# Nanobody substitutions against a YciI family protein

Target, a YciI family protein from Luteolibacter: MQFVLLIIHADPARWNSLTTDQRNEVHEACGVWHQELVDKGVAVHAVGLQAPDTTTVVRQKSGSVIVTDGPFSESKEVIGGFEIIDCASKEEAIAIAGRFPALDAGAVIEVRPTVTGPCKD

Starting nanobody, numbered sequentially along its chain: DVQLQASGGGSVQAGGSLRLSCVASQNIDKFYYLGWYRQVPGSQRERVALIGFDSTNYAGSVEGRFTISRDNAKNSIYLQMNNLKPEDSAVYYCRASFLSSYWGQGTQVTVSS

Modelled complex:
Amino acid sequence: MQFVLLIIHADPARWNSLTTDQRNEVHEACGVWHQELVDKGVAVHAVGLQAPDTTTVVRQKSGSVIVTDGPFSESKEVIGGFEIIDCASKEEAIAIAGRFPALDAGAVIEVRPTVTGPCKD
Amino acid sequence: DVQLQASGGGSVQAGGSLRLSCVASQNIDKFYYLGWYRQVPGSQRERVALIGFDSTNYAGSVEGRFTISRDNAKNSIYLQMNNLKPEDSAVYYCRASFLSSYWGQGTQVTVSS
């Protein structure tokens, strides 16, 4: 079964309270966590995202494609990246997410099952 | 406030074996991972072996010869070192990771030809 682990920077004050060395330790530990998923054959794909100020928004308006700079939302909770995993159950996906080191540093993970096939509801 | 105490180093002839131990002052279940590193004077510490929740990782130079293991009930990790070579001579350090890096004091391993 495939799940998206959506990594959200939910508490920037917590992250900013860490020292540079502590942030580096969390990043290294997240790398080890990811490598364990690779070694188990669970990791499908993982991407980190740049800051929201690099965002471009594309939408349709009155039959035209409109392109604007900047984030869609001004929320403090920012998507930082995602991991796609293939594991046996939702319980396993939750356990994997629960070991993510950045949960101690202000991150939250949304665990969401994927749909099968293209563009299905 | 996390203390790691490494032991088991010593002198051994090439082809011999040693087993290193590292005991933590606290429950090791909380750490993201634990591991063994080694350092030769004048060089950077290099990773030897890591143990995570349910996987292990080894430096290529030790793969097939060294085995890392953990015993949560004893708050300990181990490094079984077999078929030792002179180039394995170093100070060996254990490490635990949780928001910070915690290092044990080193234990000397000396392998003579």
């Amino acid at each position: 079964m495939q799940f998206v682990l959506l990594i959200i920077h939910a508490d920037p004050a917590r992250w900013n309270s860490l020292t540079t060395d502590q942030r580096n330790e969390v990043h290294e530990a997240c790398g080890v966590w990811h490598q364990e998923l690779v070694d188990k054959g669970v990791a499908v794909h993982a991407v980190g995202l740049q800051a929201p100020d690099t965002t471009t928004v594309v939408r349709q308006k009155s039959g035209s494609v409109i392109v604007t700079d900047g984030p869609f939302s001004e929320s403090k909770e920012v998507i930082g990246g995602f991991e796609i995993i293939d594991c046996a159950s939702k319980e396993e996906a939750i356990a994997i997410a629960g070991r993510f080191p950045a949960l101690d540093a202000g991150a939250v993970i949304e665990v969401r099952p994927t749909v099968t096939g293209p563009c299905k509801d | 406030d996390v203390q790691l105490q490494a032991s088991g180093g010593g002198s051994v002839q090439a082809g011999g074996s040693l087993r290193l131990s590292c005991v933590a002052s606290q429950n090791i279940d909380k750490f993201y991972y634990l591991g063994w590193y080694r350092q030769v004077p004048g060089s950077q510490r290099e990773r030897v072996a890591l143990i995570g929740f349910d996987s292990t990782n080894y430096a290529g130079s030790v793969e097939g010869r060294f085995t890392i293991s953990r015993d949560n009930a004893k708050n300990s990790i181990y490094l079984q070192m077999n078929n030792l070579k002179p180039e394995d001579s170093a100070v060996y350090y254990c490490r635990a990771s949780f928001l910070s890096s915690y290092w044990g004091q080193g234990t000397q391993v000396t392998v003579s030809s």

All structures and binding outcomes here are computed predictions, and none has been measured.

## Ser55Ile and Leu99Thr

The binder's Ser55, in CDR2, grazes the target's Glu36 and Asp39, while its Leu99, in CDR3, rests against the target's Asp104. What follows when they become isoleucine and threonine?

By the model, this design is less likely to bind than the starting nanobody, which remains the incumbent. No reliable pose emerges. Threonine's shorter reach or isoleucine's bulk beside two acids could be responsible.

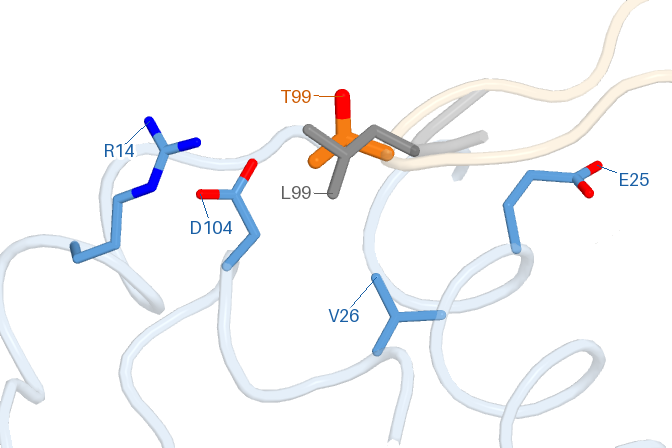
Leu99Thr near the target's Arg14, Glu25, Val26 and Asp104, with the old side chain gray, the new one orange and target residues blue. Throughout, dashed lines are the polar contacts of just the one model drawn; a bond that most other predictions lack is treated as absent in the text.

## Ser55Lys

How does lysine fare in place of the binder's Ser55, which only brushes the target's Glu36 and Asp39?

Binding becomes less likely in the model, and serine stays. The complex cannot be placed with confidence, so nearby acids are evidently no guarantee that a positive charge helps. Perhaps the long side chain lacks room.

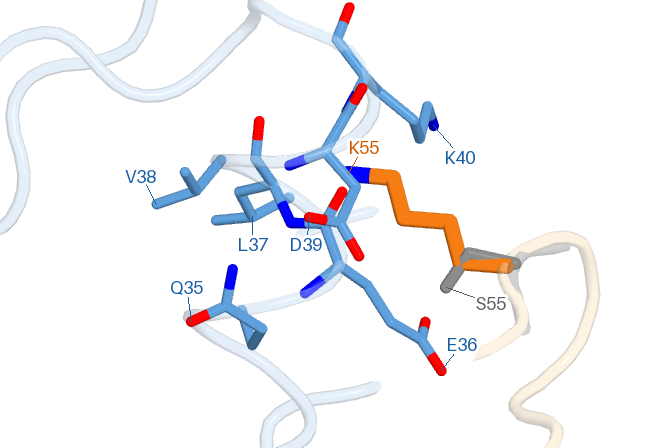
Ser55Lys laid onto the earlier pose, beside the target's Gln35 through Lys40.

## Phe53His

In CDR2, the binder's Phe53 lies against the target's Arg99 and makes a backbone hydrogen bond to its Glu36. What does a smaller, more polar ring do here?

The model rates the histidine design more likely to bind, making it the incumbent. His53 keeps both interactions, so the contacts do not explain the gain.

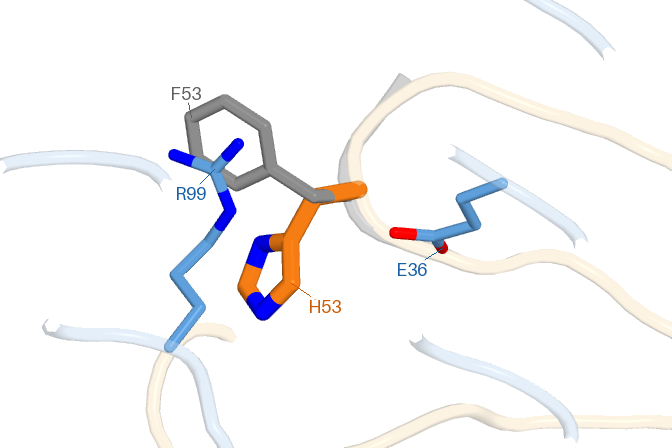
Phe53His with the target's Glu36 and Arg99.

## Gly52Leu and Ser100Asn

The binder's Gly52 in CDR2 just reaches the target's Glu36, and its Ser100 in CDR3 skims the target's Gln22 and Glu25. What if they grow into leucine and asparagine?

The design is far less likely to bind, by the model, and is dropped without a dependable pose. Glycine allows tight spaces and backbone angles that leucine does not, which makes position 52 a plausible but unproven cause.

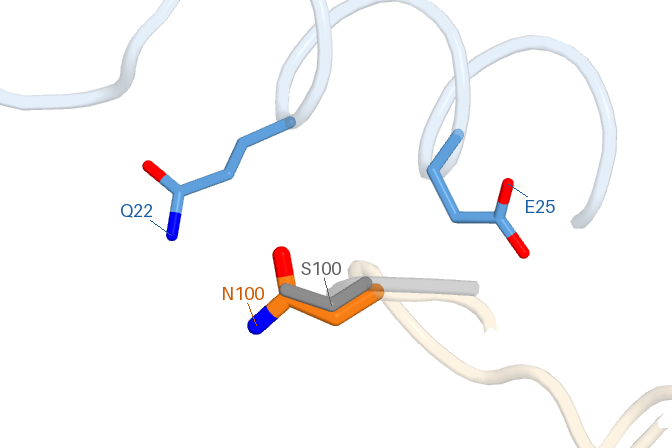
Ser100Asn laid onto the earlier pose, near the target's Gln22 and Glu25.

## Asp54His and Ser100Ala

The binder's Asp54, in CDR2, packs against the target's Lys40 and forms salt bridges with Lys40 and Arg99, though it sits near the like-charged Glu36. Binder Ser100 has only glancing contacts. How do histidine at 54 and alanine at 100 compare?

Predicted binding is much less likely, so the incumbent stands. No trustworthy pose is found. Histidine may give up the salt bridges without supplying anything in return, but alanine's share of the loss is unknown.

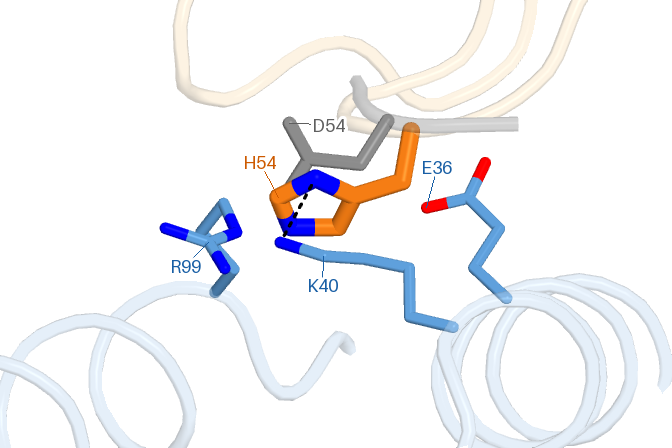
Asp54His with the target's Glu36, Lys40 and Arg99.

## Tyr33Phe and Phe98Arg

In CDR1, the binder's Tyr33 hydrogen-bonds to the target's Glu28 and covers its Ala29 and Val32. In CDR3, Phe98 leans on the target's Asp104. What comes of removing the first one's hydroxyl and turning the second into arginine?

This pair is more likely to bind, by the model, and both substitutions carry forward. Phe33 packs against Glu28, Ala29 and Val32, while Arg98 only grazes the target's Glu25. A nonpolar ring may suit the alanine and valine patch, and a positive charge the acidic surroundings, but their effects are not separated here.

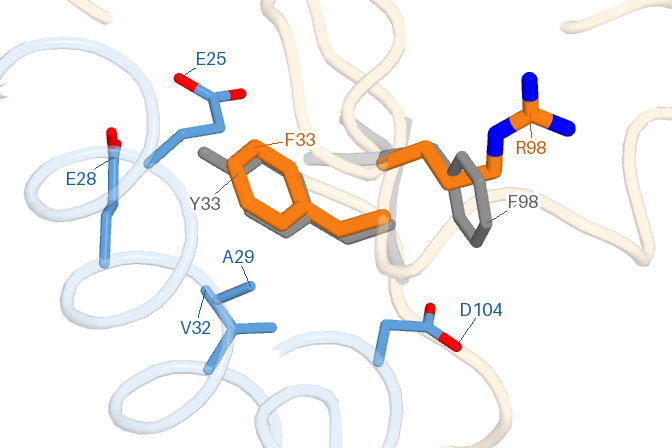
Tyr33Phe and Phe98Arg with the target's Glu25, Glu28, Ala29, Val32 and Asp104.

## Tyr32Asp and Leu99Phe

The binder's Tyr32, in CDR1, sits on the target's Ala29 and Pro101 and hydrogen-bonds to Asp104 and the Pro101 backbone. Binder Leu99 also touches Asp104. What happens with aspartate at 32 and phenylalanine at 99?

The modelled chance of binding falls sharply, and neither is kept. The pose is uncertain. Aspartate would remove a broad packing surface and bring negative charge toward Asp104, while phenylalanine may fit poorly in leucine's place.

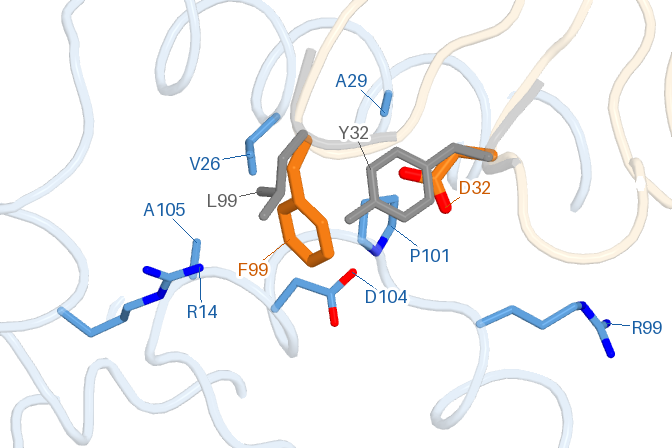
Tyr32Asp and Leu99Phe laid onto the earlier pose, near target residues including Ala29, Pro101 and Asp104.

## Arg95Asp and Ser101Ala

In CDR3, the binder's Arg95 forms salt bridges with the target's Glu25 and Glu28, and Ser101 lightly touches Glu25. How does the design respond to aspartate at 95 and alanine at 101?

It is far less likely to bind, by the model, and the incumbent holds. There is no convincing pose to inspect. Charge reversal is the likelier cause, since it would replace two attractions with repulsion, although it is not tested alone.

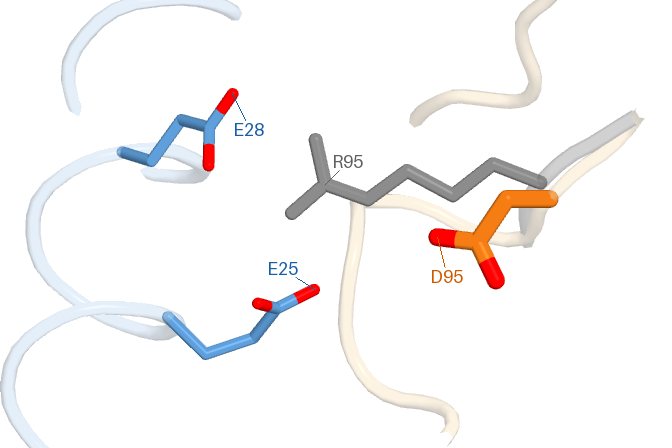
Arg95Asp laid onto the earlier pose, facing the target's Glu25 and Glu28.

## Phe33Trp and His53Tyr

The binder's Phe33 covers the target's Glu28, Ala29 and Val32, while His53 meets the target's Arg99 and bonds through the backbone to Glu36. What is the effect of enlarging both rings, to tryptophan and tyrosine?

The model finds binding less likely, so Phe33 and His53 remain. Both new residues keep the same partners, leaving the loss unexplained by contacts. Tryptophan might be too bulky for its patch.

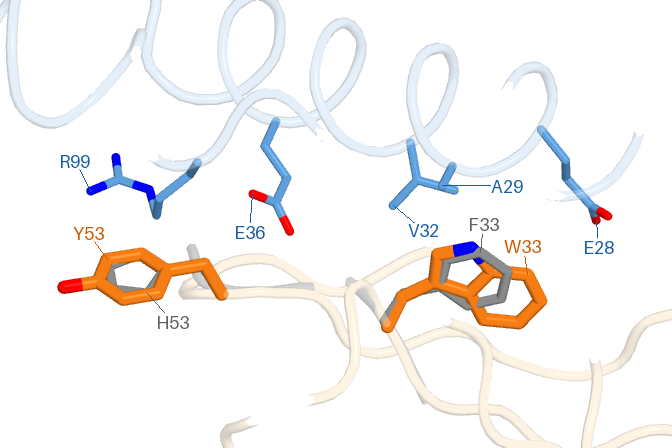
Phe33Trp and His53Tyr with the target's Glu28, Ala29, Val32, Glu36 and Arg99.

## Asn57Arg and Ser100Asp

The binder's Asn57, in CDR2, has no consistent contact with the target, and Ser100 merely skirts the target's Gln22 and Glu25. What do arginine at 57 and aspartate at 100 bring?

They give a new incumbent, more likely to bind by the model. Arg57 reaches the target's Gln35 and forms a salt bridge with its Asp39, while Asp100 hydrogen-bonds to Gln22. The gain may come from engaging both ends of the site.

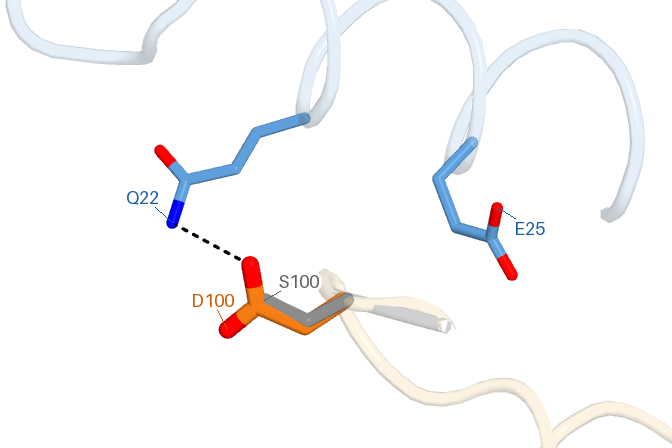
Ser100Asp with the target's Gln22 and Glu25.

## Ser101Leu

The binder's Ser101 makes slight contact with the target's Glu25. What if leucine takes its place?

The design becomes much less likely to bind in the model, and serine is retained. Leu101 and binder Ser97 now pack against Glu25, and binder Asp54 lies near the like-charged Glu36 of the target. Added contact need not help: a greasy group may shield Glu25 from water without satisfying its charge.

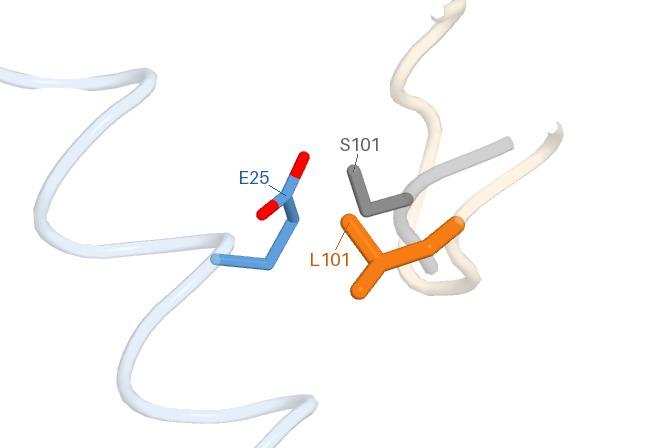
Ser101Leu beside the target's Glu25.

## Arg57Tyr

The binder's Arg57 lies along the target's Gln35 and pairs with its Asp39. How does tyrosine compare?

By the model, it leaves the nanobody less likely to bind, so arginine stays. Tyr57 makes no lasting target contact. This single substitution suggests that arginine's reach and charge contribute in their own right.

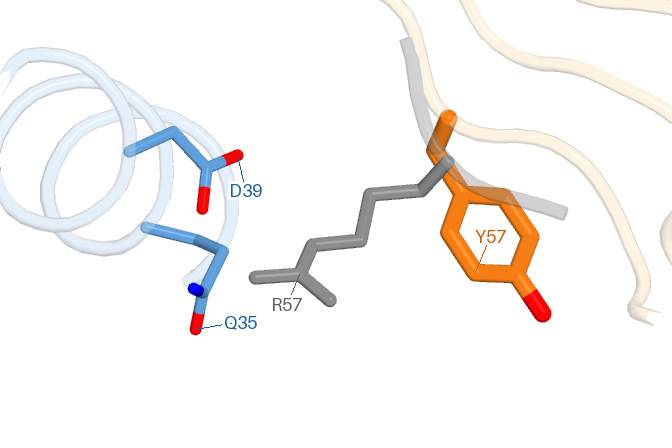
Arg57Tyr with the target's Gln35 and Asp39.

## Phe33Tyr

The binder's Phe33 rests on the target's Glu28, Ala29 and Val32. What does restoring the hydroxyl do on its own?

Binding is far less likely, by the model, and Phe33 is kept. Tyr33 retains the packing and regains its hydrogen bond to Glu28, and binder Ser101 gains one to the target's Glu25. The contacts thus fail to explain the drop. Possibly burying the hydroxyl costs more than its bond returns.

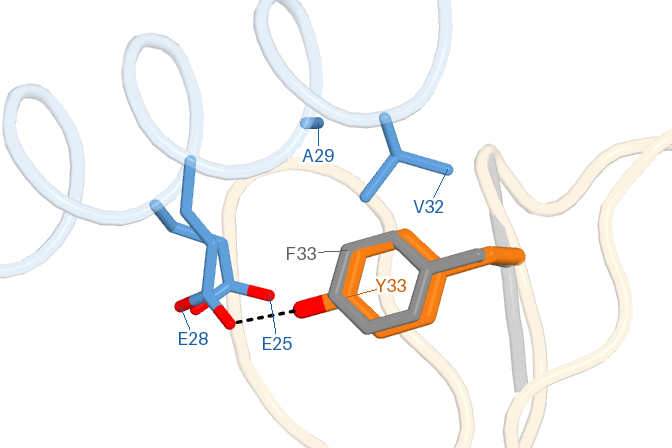
Phe33Tyr with the target's Glu25, Glu28, Ala29 and Val32.

## Leu99Thr and Asp100Arg

The binder's Leu99 now packs against the target's Leu18 and Asp104, and Asp100 hydrogen-bonds to the target's Gln22. Where do threonine at 99 and arginine at 100 lead?

The model judges this design far less likely to bind and cannot settle on a pose, so the incumbent continues. Every design replacing Leu99 has lost ground, hinting that its shape matters, but each carries a second substitution.

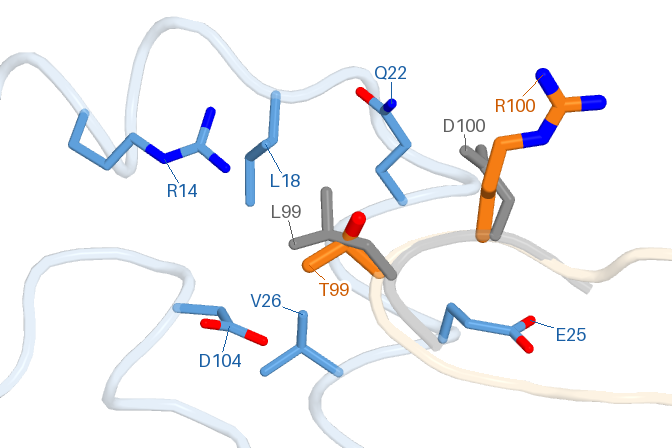
Leu99Thr and Asp100Arg near target residues including Leu18, Gln22 and Asp104.

## Asp54Ser and Ser55Thr

The binder's Asp54 packs against the target's Lys40 and forms a salt bridge with it, while Ser55 touches the target's Glu36. What changes with serine at 54 and threonine at 55?

The design is about as likely to bind as before, by the model, and does not displace the incumbent. Ser54 meets Glu36 through packing and hydrogen bonds, Thr55 adds a hydrogen bond to the target's Asp39, and binder His53 also packs against Glu36. These contacts may offset the lost salt bridge, which appears replaceable.

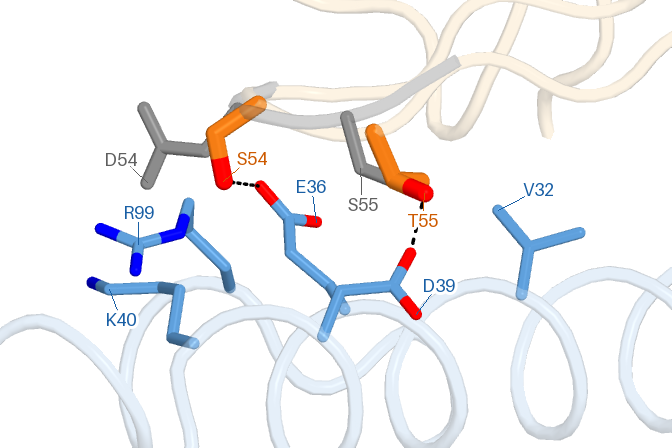
Asp54Ser and Ser55Thr with the target's Val32, Glu36, Asp39, Lys40 and Arg99.

## Tyr32Trp and His53Tyr

The binder's Tyr32 covers the target's Ala29 and Pro101 and hydrogen-bonds to its Asp104. Binder His53 still contacts the target's Glu36 and Arg99. How do tryptophan at 32 and tyrosine at 53 fare together?

The result is more likely to bind, by the model, and becomes the incumbent. Trp32 loses the hydrogen bond but spreads across the target's Glu25, Val26, Ala29, Pro101 and Asp104. Tyr53 keeps histidine's contacts and also appeared in an earlier loss, so the wider packing at 32 is the likelier, though unconfirmed, explanation.

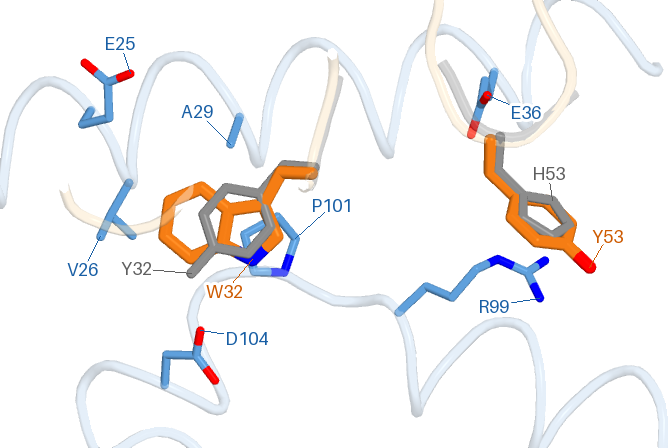
Tyr32Trp and His53Tyr with target residues including Val26, Ala29, Glu36, Arg99 and Pro101.

## Asp54Trp and Asp100Asn

The binder's Asp54 has a backbone hydrogen bond to the target's Glu36, plus packing and a salt bridge with Lys40. Binder Asp100 bonds to the target's Gln22. What happens when these acids become tryptophan and asparagine?

Modelled binding grows more likely, and both are adopted. Trp54 keeps the backbone bond and packs against the target's Glu36, Lys40, Ile96 and Arg99, while Asn100 preserves the Gln22 bond. Binder Asp29 and Phe31 gain backbone hydrogen bonds to Arg99, and Ser55 trades its Glu36 packing for a bond to the target's Asp39. Broader packing and less negative charge against an acid-rich surface could both contribute.

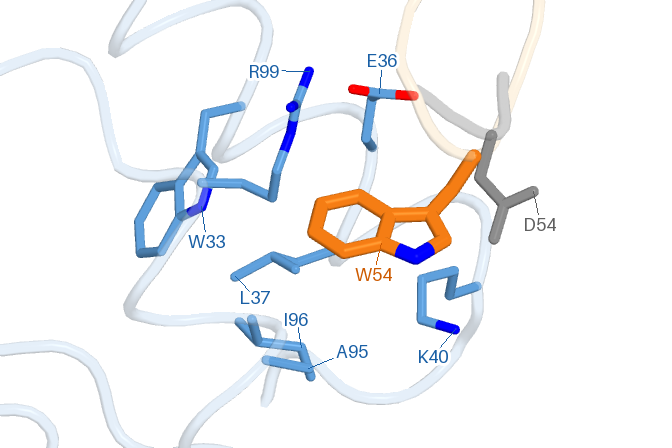
Asp54Trp among target residues including Glu36, Lys40, Ile96 and Arg99.

## What this target wants

The last incumbent is the best design overall. By the model it is far more likely to bind than the start, with a confidently predicted interface. It carries Tyr32Trp, Tyr33Phe, Phe53Tyr, Asp54Trp, Asn57Arg, Phe98Arg and Ser100Asn.

Final nanobody: DVQLQASGGGSVQAGGSLRLSCVASQNIDKFWFLGWYRQVPGSQRERVALIGYWSTRYAGSVEGRFTISRDNAKNSIYLQMNNLKPEDSAVYYCRASRLNSYWGQGTQVTVSS

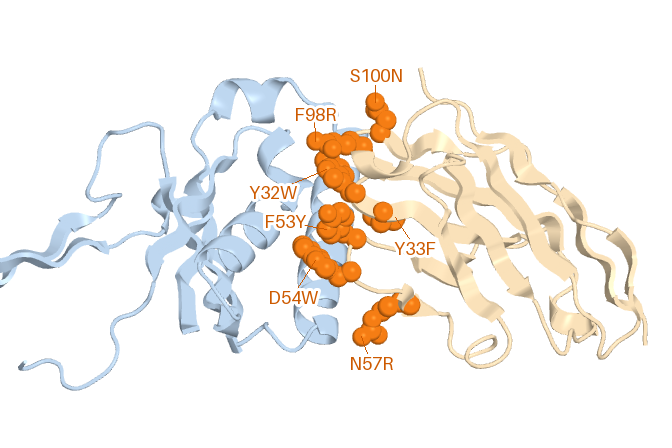
The whole final complex, with the target pale blue, the binder pale orange and side chains that differ from the start as orange spheres.

The predictions favor aromatic side chains against the target's helices: binder Trp32 over Val26, Ala29 and Pro101, Phe33 over Ala29 and Val32, Tyr53 against Arg99, and Trp54 reaching Ile96. They also favor arginines facing the target's acids, with binder Arg95 at Glu25 and Glu28, Arg57 at Asp39, and Arg98, in the final complex, at Asp104. Binder Leu99 packs against the target's Leu18 and Gln22, while Ser55, Ser97 and Asn100 supply compact hydrogen-bonding partners for its Asp39, Glu25 and Gln22.

Single substitutions argue against tyrosine at binder positions 33 and 57, lysine at 55 and leucine at 101. Paired ones caution, less firmly, against acids at 32 or 95, bulk at 52 and replacing Leu99.